The target is nucleoside diphosphate kinase.

Target sequence: MAANKERTFIMVKPDGVQRGLVGKIIERFEQKGFKLVALKFTWASKELLEKHYADLSARPFFPGLVNYMNSGPVVPMVWEGLNVVKTGRQMLGATNPADSLPGTIRGDFCIQVGRNIIHGSDAVESAEKEIALWFNEKELVTWTPAAKDWIYE

Starting binder sequence: MVIVELVEEDKEKLTYTVQIHDFNGNVNFIVAEVNKKTGEAVITDFYSDDIKDPEEGKRVIIRFRFEGVIYTMTTDEAVKKILKRVVESQ

Backbone model:
Amino acid sequence: MAANKERTFIMVKPDGVQRGLVGKIIERFEQKGFKLVALKFTWASKELLEKHYADLSARPFFPGLVNYMNSGPVVPMVWEGLNVVKTGRQMLGATNPADSLPGTIRGDFCIQVGRNIIHGSDAVESAEKEIALWFNEKELVTWTPAAKDWIYE
Amino acid sequence: MVIVELVEEDKEKLTYTVQIHDFNGNVNFIVAEVNKKTGEAVITDFYSDDIKDPEEGKRVIIRFRFEGVIYTMTTDEAVKKILKRVVESQ
Repeated sequence: MAANKERTFIMVKPDGVQRGLVGKIIERFEQKGFKLVALKFTWASKELLEKHYADLSARPFFPGLVNYMNSGPVVPMVWEGLNVVKTGRQMLGATNPADSLPGTIRGDFCIQVGRNIIHGSDAVESAEKEIALWFNEKELVTWTPAAKDWIYE
Repeated sequence: MVIVELVEEDKEKLTYTVQIHDFNGNVNFIVAEVNKKTGEAVITDFYSDDIKDPEEGKRVIIRFRFEGVIYTMTTDEAVKKILKRVVESQ
């Protein structure tokens, strides 16, 4: 697969929607030069959430997690581009609070894109599974961004 | 916001789920066991999207409201404080 065709699954969680962060998150991915492939605004069913979190189904917190994710609408998205899985994870911020630096986007903009306001896939394989779970193939859009910076007369 | 549920009890221990919505916008899903003889609480599981290791989760510093008071402390300290109050209120 061509390296610039890598895709990741990104989802704004219920608290991220309530805090009005959807537009800011989209802007971040566009500013990095990633291509939007799919997006929907949806109130996820418990059945879908149980499939999404299936690996945690035996854990005692699982009902509470499903209830939280079912508590309001979410914004699943698919983004495409070079190293988008790793870069997308990095854009969400440090996975360890001790690694959060002043001068980062989290430290500078009063937005704390925390662990529970946005989800990003941790590997290419998990991204493929998550995309297939949340979107039908026909919901994935094929398009070519215009090359504004390339001029040849 | 803090949500506590007793999910299991045997002769030796009480098992709780503790869900902490912190001021950074994280929801922390915790499982803890309280020893019925000593009252000591031990975290046995932690999940917050990017952190799945209970030992890492214990050390996360959270800011949250509990019983009208705002605290800043590690998850481990928070769970022990919360469950001490829950057990005492029985």

All structures and binding outcomes described here are computational predictions, not measurements.

The first variant is p.Phe29Asn, in the binder's third strand, where the phenylalanine ring lies against the target's Phe61, Gly64, Leu65 and Tyr68. It underperforms the starting design in silico and is dropped. Of those partners, the asparagine reaches only Phe61, although binder Gln19 gains a hydrogen bond to the backbone of target Gly64. A small polar amide probably covers this largely hydrophobic helical surface less well than a broad ring does.

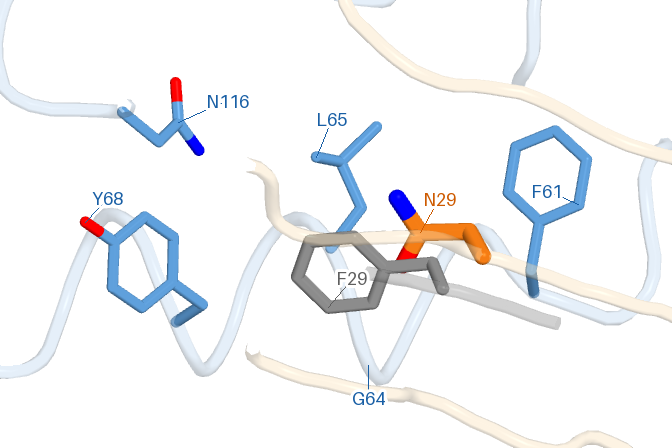
The p.Phe29Asn site, with the old side chain in gray, the new one in orange, and target Phe61, Gly64, Leu65, Tyr68 and Asn116 in blue. Here and below, any dashes link polar atoms that lie close in one sampled model; a bond that most other predictions lack is treated as absent in the text.

Next, p.Ser48Asp changes a binder loop serine that hydrogen-bonds to target Arg115 and Asn116. This variant outperforms the starting design in silico and becomes the best design so far. The aspartate keeps the hydrogen bond to Asn116, rests against that residue and forms a salt bridge with Arg115. Elsewhere, the backbone of binder Phe23 gains a hydrogen bond to target Arg19. The likely advantage is that a carboxylate can accept hydrogen bonds, as serine can, while also complementing the arginine's positive charge.

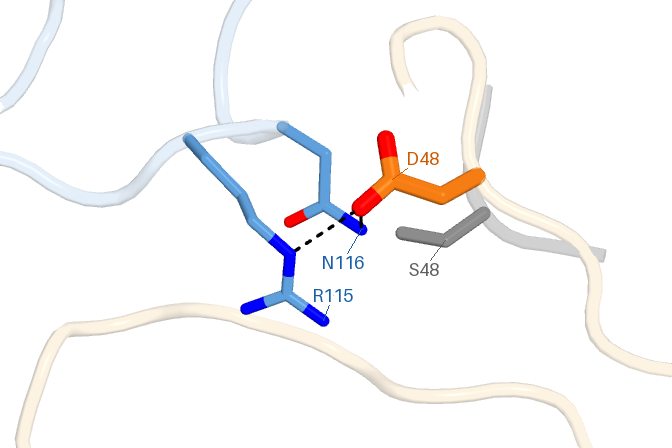
The p.Ser48Asp site beside target Arg115 and Asn116.

The variant p.Gln19Tyr/p.Val27Ser/p.Asp45Gly/p.Tyr47Val spans the binder's sheet and an adjoining loop. Beforehand, binder Gln19 grazes target Gly64 and Tyr68, while Val27 contacts target Tyr68 and hydrogen-bonds through its backbone to Asn116. Binder Asp45 pairs with target Arg59 and touches Phe61, and Tyr47 nestles against target Leu56, Phe61 and Leu65. In silico, the combination underperforms the best design so far by a wide margin. No reliable binding arrangement is predicted, so there are no new contacts to read. Losing a charge pair along with hydrophobic bulk could explain this, but no single substitution can be blamed.

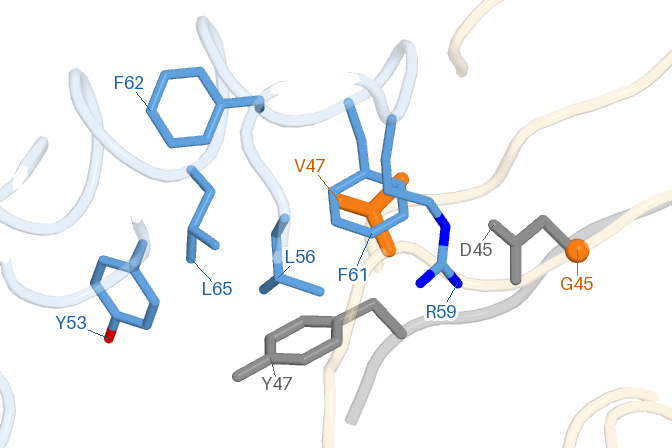
The p.Tyr47Val and p.Asp45Gly sites, overlaid on the earlier design's pose, with target Tyr53, Leu56, Arg59, Phe61, Phe62 and Leu65.

In p.Tyr47Asp/p.Asp49Glu, the same binder tyrosine changes along with a loop aspartate that forms a salt bridge with target Lys13 and a hydrogen bond with His119. The pair greatly underperforms in silico, and the binder cannot be placed with confidence. Putting a charge where a ring met target Leu56, Phe61 and Leu65 is the more drastic change chemically, though this variant does not separate the two effects.

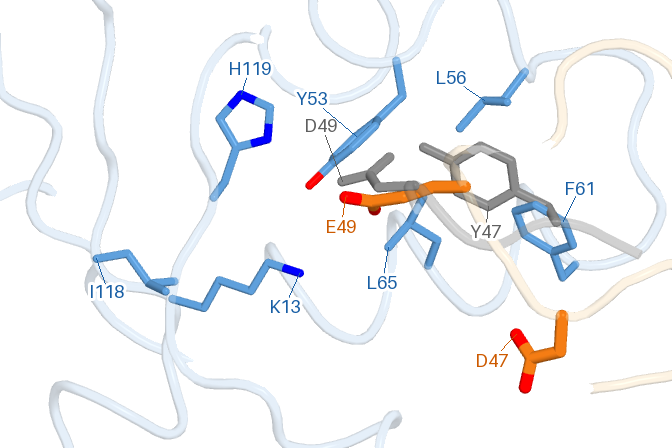
The p.Tyr47Asp and p.Asp49Glu sites among target residues including Lys13, Leu56, Phe61, Leu65 and His119.

With p.Glu5Lys/p.Asp48Ser, a first-strand residue that has no stable target contact reverses its charge, and binder Asp48, the partner of target Arg115 and Asn116, returns to serine. The result underperforms in silico, so Asp48 stays. The serine still hydrogen-bonds to Asn116, but the salt bridge is gone, as is the bond from binder Phe23 to target Arg19. Binder Asp50 gains contact with target Thr95 and a salt bridge to Arg106. The outcome fits a preference for negative charge at binder position 48, although the new lysine may contribute too.

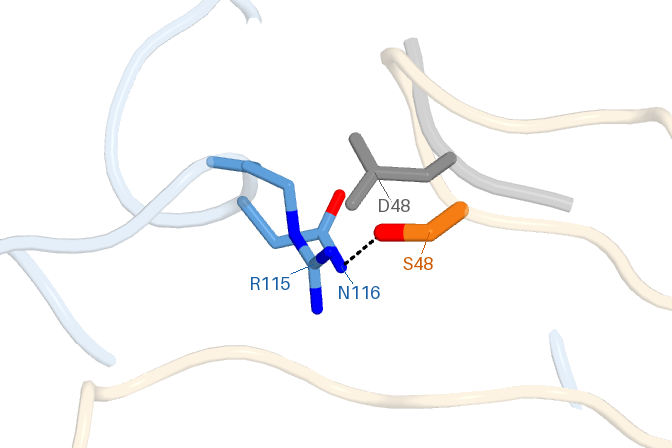
The p.Asp48Ser site with target Arg115 and Asn116.

The variant p.His21Gly/p.Tyr47Glu replaces two binder rings: His21, which leans on target Tyr68 from the second strand, and Tyr47, on the target's Leu56, Phe61 and Leu65. It underperforms heavily in silico, with no dependable model of the complex. Glutamate is probably a poor match for that nonpolar patch, and glycine both removes a side chain and tends to destabilize strands. Either could matter.

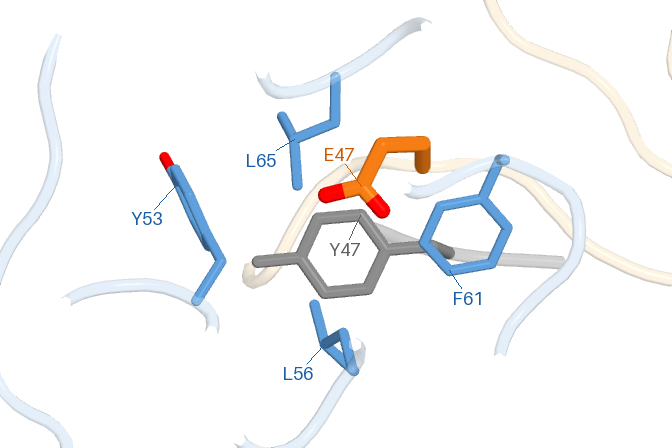
The p.Tyr47Glu site with target Tyr53, Leu56, Phe61 and Leu65.

The single substitution p.Phe29Leu revisits the binder ring that covers target Phe61, Gly64, Leu65 and Tyr68. Leucine underperforms phenylalanine in silico. It retains Phe61 and Leu65 but no longer reaches Gly64 or Tyr68. Binder Asp48 also loses its hydrogen bond to target Asn116, while the backbone of binder Asn24 gains one to target Arg19. Read alongside the asparagine variant, this suggests that hydrophobicity alone is insufficient and that the ring's size and flat shape count.

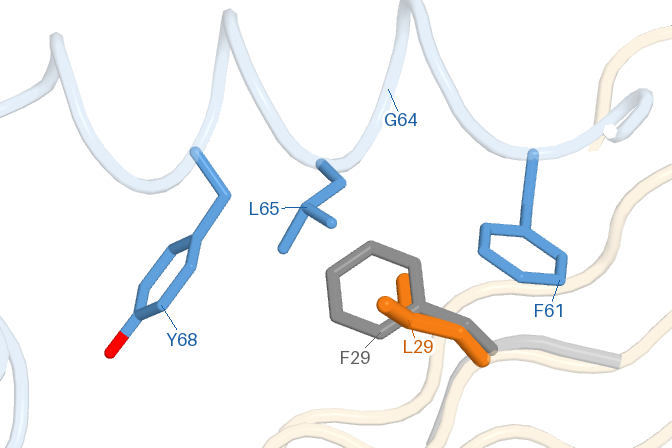
The p.Phe29Leu site facing target Phe61, Gly64, Leu65 and Tyr68.

Now p.Asp49Glu appears alone, adding a methylene group to the binder side chain that meets target Lys13 and His119. In silico it outperforms the best design so far, and it is carried forward with Asp48. The glutamate keeps the Lys13 salt bridge and His119 hydrogen bond, packs against His119 and adds a salt bridge to target Arg89, with backbone hydrogen bonds to Arg89 and Asn116. Its extra reach seems to let one carboxylate engage more of this basic pocket.

Contacts shift elsewhere too. Binder Val27 now touches target Asp15 and bonds backbone to backbone with Arg115, and binder Gly25 replaces Phe23 as the partner of target Arg19. Binder Asn26 and Phe29 lose contact with target Gly114 and Phe61, respectively. In hindsight, p.Tyr47Asp was probably the damaging half of the earlier pair.

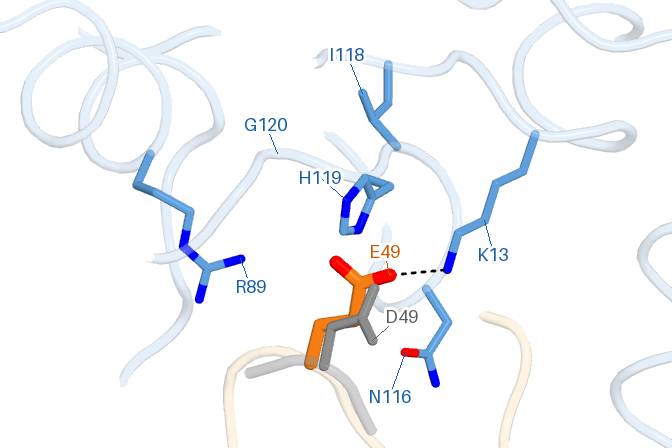
The p.Asp49Glu site with target Lys13, Arg89, Asn116, Ile118, His119 and Gly120.

In p.Asp22Ala/p.Tyr47Lys/p.Ile51Met/p.Glu56Leu, the most connected binder residue is Tyr47, which now contacts target Asn116 as well as the hydrophobic patch. Binder Ile51 rests on target Arg115, while Asp22 and Glu56 only brush target Arg115 and Pro97, respectively. This set underperforms severely in silico, and its position on the target is uncertain. Loss of the tyrosine is again a plausible cause, with the other substitutions clouding the interpretation.

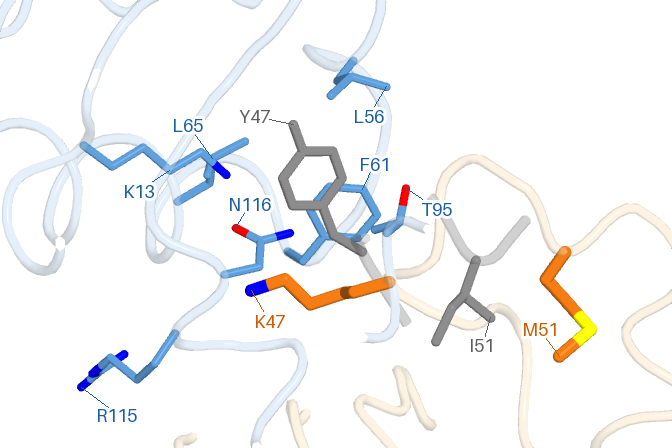
The p.Tyr47Lys and p.Ile51Met sites among target residues including Leu56, Phe61, Leu65, Arg115 and Asn116.

The variant p.Thr17Val/p.Asp48Met/p.Asp50Trp/p.Val60Thr alters the binder aspartates at 48 and 50, which form salt bridges with target Arg115 and Arg89, respectively. Binder Thr17 lightly touches target Pro60 and Phe61, and binder Val60 skims target Ser100 and Arg115. The variant underperforms in silico. The binder shifts on the target: Met48 lies against target Asn116, Val17 against target Phe61, and Trp50 against target Arg89, Leu92, Arg115 and Asn116, with a hydrogen bond to the Arg115 backbone. The new packing apparently does not make up for the lost salt bridges and the hydrogen bonds lost at binder Gly25 and Asn26.

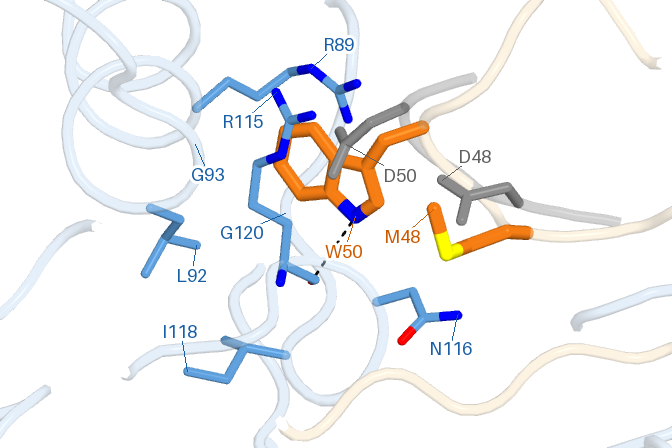
The p.Asp50Trp and p.Asp48Met sites among target residues including Arg89, Leu92, Arg115 and Asn116.

Next comes p.Val27Ala/p.Tyr47Thr. Binder Val27 contacts target Asp15 and Tyr68 and makes backbone hydrogen bonds with Arg115 and Asn116, while Tyr47 meets target Leu56, Phe61, Leu65 and Asn116. The pair underperforms by a large margin in silico, leaving no trustworthy bound structure. Both side chains shrink, so lost packing is a reasonable explanation. Every variant lacking Tyr47 has fared this way, though each has carried other substitutions.

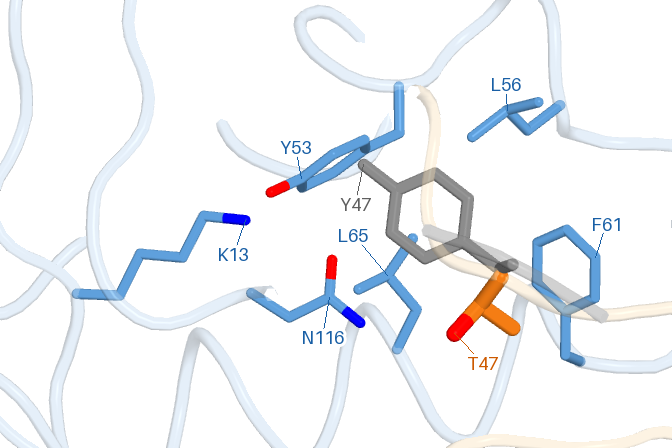
The p.Tyr47Thr site, overlaid on the earlier design's pose, with target Lys13, Tyr53, Leu56, Phe61, Leu65 and Asn116.

The variant p.Val7Ile/p.Asp50Glu/p.Ile51Val/p.Glu56Pro changes binder Asp50, which pairs with target Arg89 and touches Ala94, and Ile51, which lies on target Arg115. Binder Val7 and Glu56 make only glancing contact with target Pro60 and Pro97, respectively. In silico, it falls far short, underperforming the best design so far. Glu50 keeps the salt bridge and reaches target Arg115, and Ile7 meets target Pro60, but Val51 nearly loses Arg115. Binder Gly25 gives up target Arg19, and Val27 loses target Asp15 and its backbone bond to Arg115. These changes do not clearly account for so large a drop. Proline, which lacks a backbone amide hydrogen, may also disturb the binder's first helix.

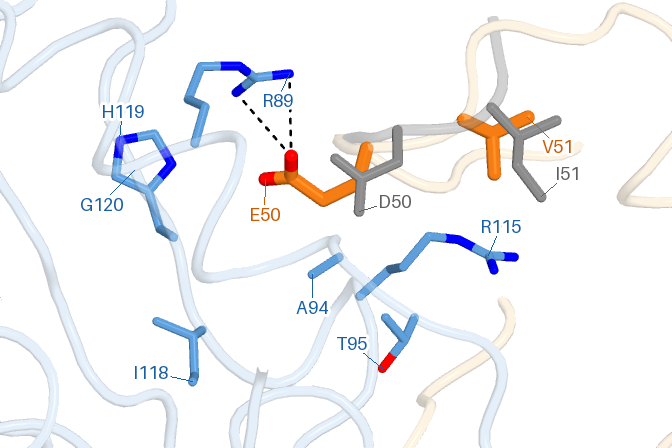
The p.Asp50Glu and p.Ile51Val sites among target residues including Arg89, Ala94, Thr95 and Arg115.

On the binder's second strand, p.Thr17Lys replaces a threonine that just reaches target Pro60 and Phe61. This single change underperforms sharply in silico, and the prediction settles on no convincing placement. Such slight original contacts do not explain the loss. Perhaps a long, charged side chain fits poorly beside these nonpolar residues, or the strand benefits from threonine's branched shape.

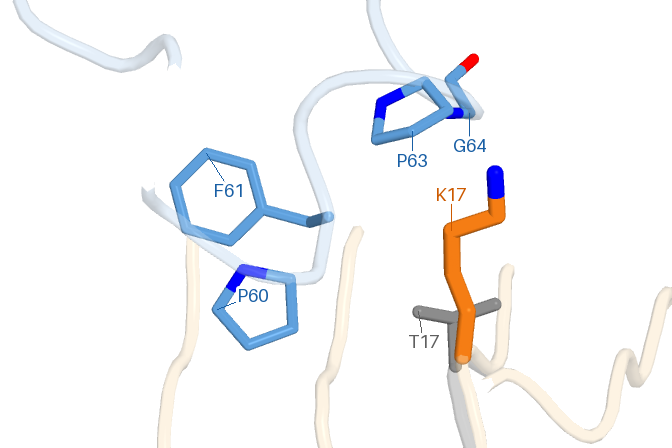
The p.Thr17Lys site, overlaid on the earlier design's pose, with target Pro60, Phe61, Pro63 and Gly64.

In p.Gln19Met/p.Asn26Trp/p.Phe46Trp/p.Glu49Trp, the affected binder residues include Asn26, which touches target Arg115 and bonds to its backbone, and Glu49, the partner of target Lys13, Arg89, Asn116 and His119. Binder Gln19 grazes target Gly64 and Tyr68, and Phe46 has no consistent contact. The variant greatly underperforms in silico and yields no credible complex. Bulky tryptophans may crowd these polar sites, and they cannot replace the glutamate's salt bridges, but the individual effects are unresolved.

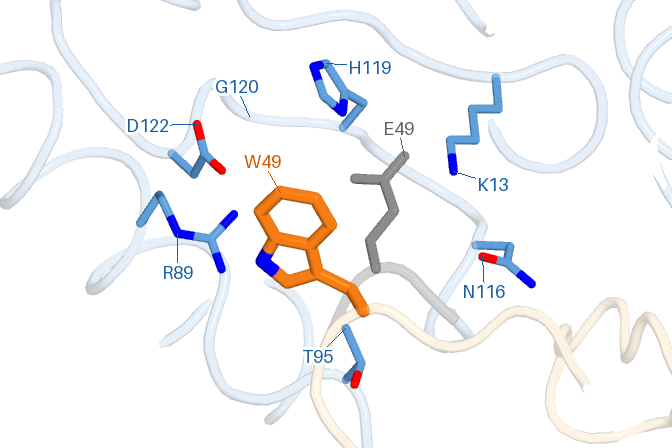
The p.Glu49Trp site among target residues including Lys13, Arg89, Asn116 and His119.

The substitution p.Glu49Lys reverses the charge that the binder presents to target Lys13, Arg89 and His119. Lysine underperforms glutamate by a wide margin in silico. It still contacts and hydrogen-bonds to His119, and it bonds to the backbone of target Gly120, but the salt bridges vanish and its positive charge sits near Arg89. Binder Gly25 and Val27 also lose the contacts they gained with Glu49. Because a long side chain still fits here, charge is the likeliest cause.

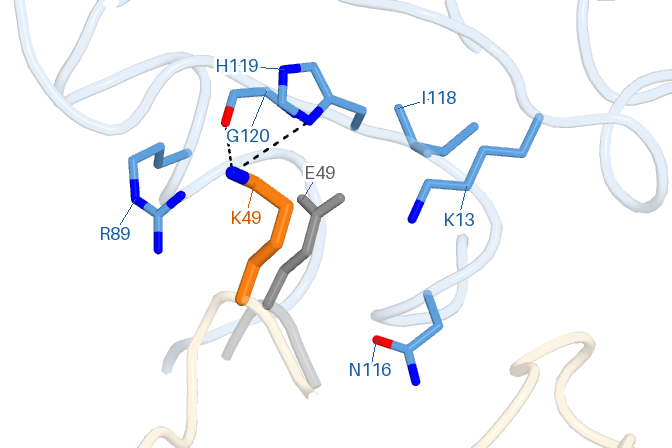
The p.Glu49Lys site with target Lys13, Arg89, Asn116, Ile118, His119 and Gly120.

The variant p.Val2Ile/p.Ile61Val exchanges similar residues in the binder's first and fifth strands, neither in steady contact with the target. It outperforms the best design so far in silico, and both substitutions are kept. Neither new residue makes a lasting contact, and binder Glu49 loses its backbone hydrogen bond to target Asn116. The contacts do not explain the gain, though a change in the binder's own packing is possible.

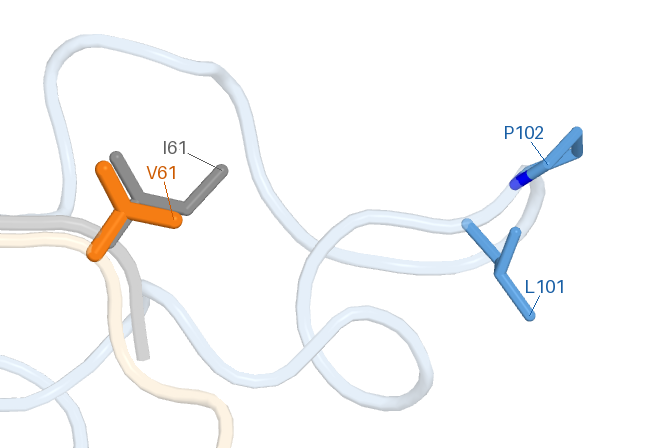
The binder's p.Ile61Val site with target Leu101 and Pro102.

In p.Val7Leu/p.Ile20Leu/p.Phe23Leu/p.Gly57Phe, the positions lie in the binder's first two strands, a loop and the first helix, and none currently holds a stable target contact. The combination outperforms the best design so far in silico and is retained. Binder Leu7 now rests on target Pro60, and Phe57 brushes target Arg115. Binder Tyr47 gains contact with target Tyr53, while Asp48 and the Glu49 backbone regain hydrogen bonds to target Asn116. In exchange, Tyr47 loses its backbone bond to Asn116, and Asp48 its packing on Arg115. Broader nonpolar contact may help, but no substitution can be credited alone.

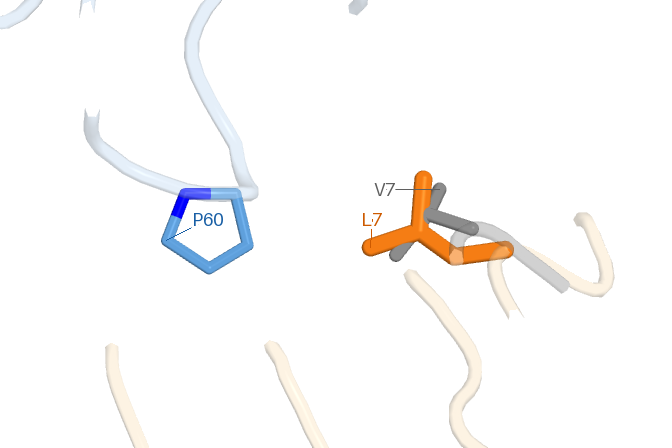
The p.Val7Leu site beside target Pro60.

That variant is the best overall, and it far outperforms the starting design in silico. It carries p.Val2Ile/p.Val7Leu/p.Ile20Leu/p.Phe23Leu/p.Ser48Asp/p.Asp49Glu/p.Gly57Phe/p.Ile61Val.

Final binder sequence: MIIVELLEEDKEKLTYTVQLHDLNGNVNFIVAEVNKKTGEAVITDFYDEDIKDPEEFKRVVIRFRFEGVIYTMTTDEAVKKILKRVVESQ

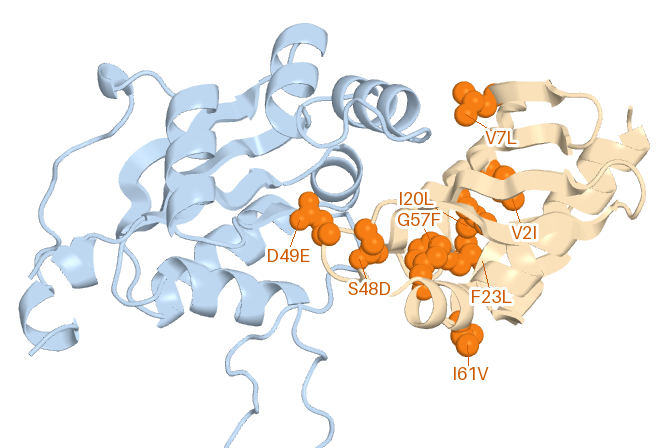
The whole final complex, with the target in pale blue, the binder in pale orange and the side chains that differ from the start as orange spheres.

Against this target, the predictions favor an acidic loop beside a hydrophobic face. The clearest gains in predicted binding come from aspartate at binder position 48, facing target Arg115 and Asn116, and glutamate at 49, reaching target Lys13, Arg89 and His119. Binder Asp50 also pairs with Arg89. On the hydrophobic face, the models favor phenylalanine at binder position 29, against target Leu65 and Tyr68, and probably tyrosine at 47, against target Tyr53, Leu56, Phe61 and Leu65, although that tyrosine was never changed alone.

Around these, the favored design keeps binder residues 25 to 28 hydrogen-bonded to target Arg19, Arg115 and Asn116, an acid at 45 for target Arg59, and aliphatic side chains at 7 and 31 for target Pro60. The predictions disfavor lysine at binder position 17 or 49 and the smaller residues tried at 29. With less certainty, they also argue against replacing Tyr47 with a small or charged residue, or trading the loop's acids for hydrophobic bulk.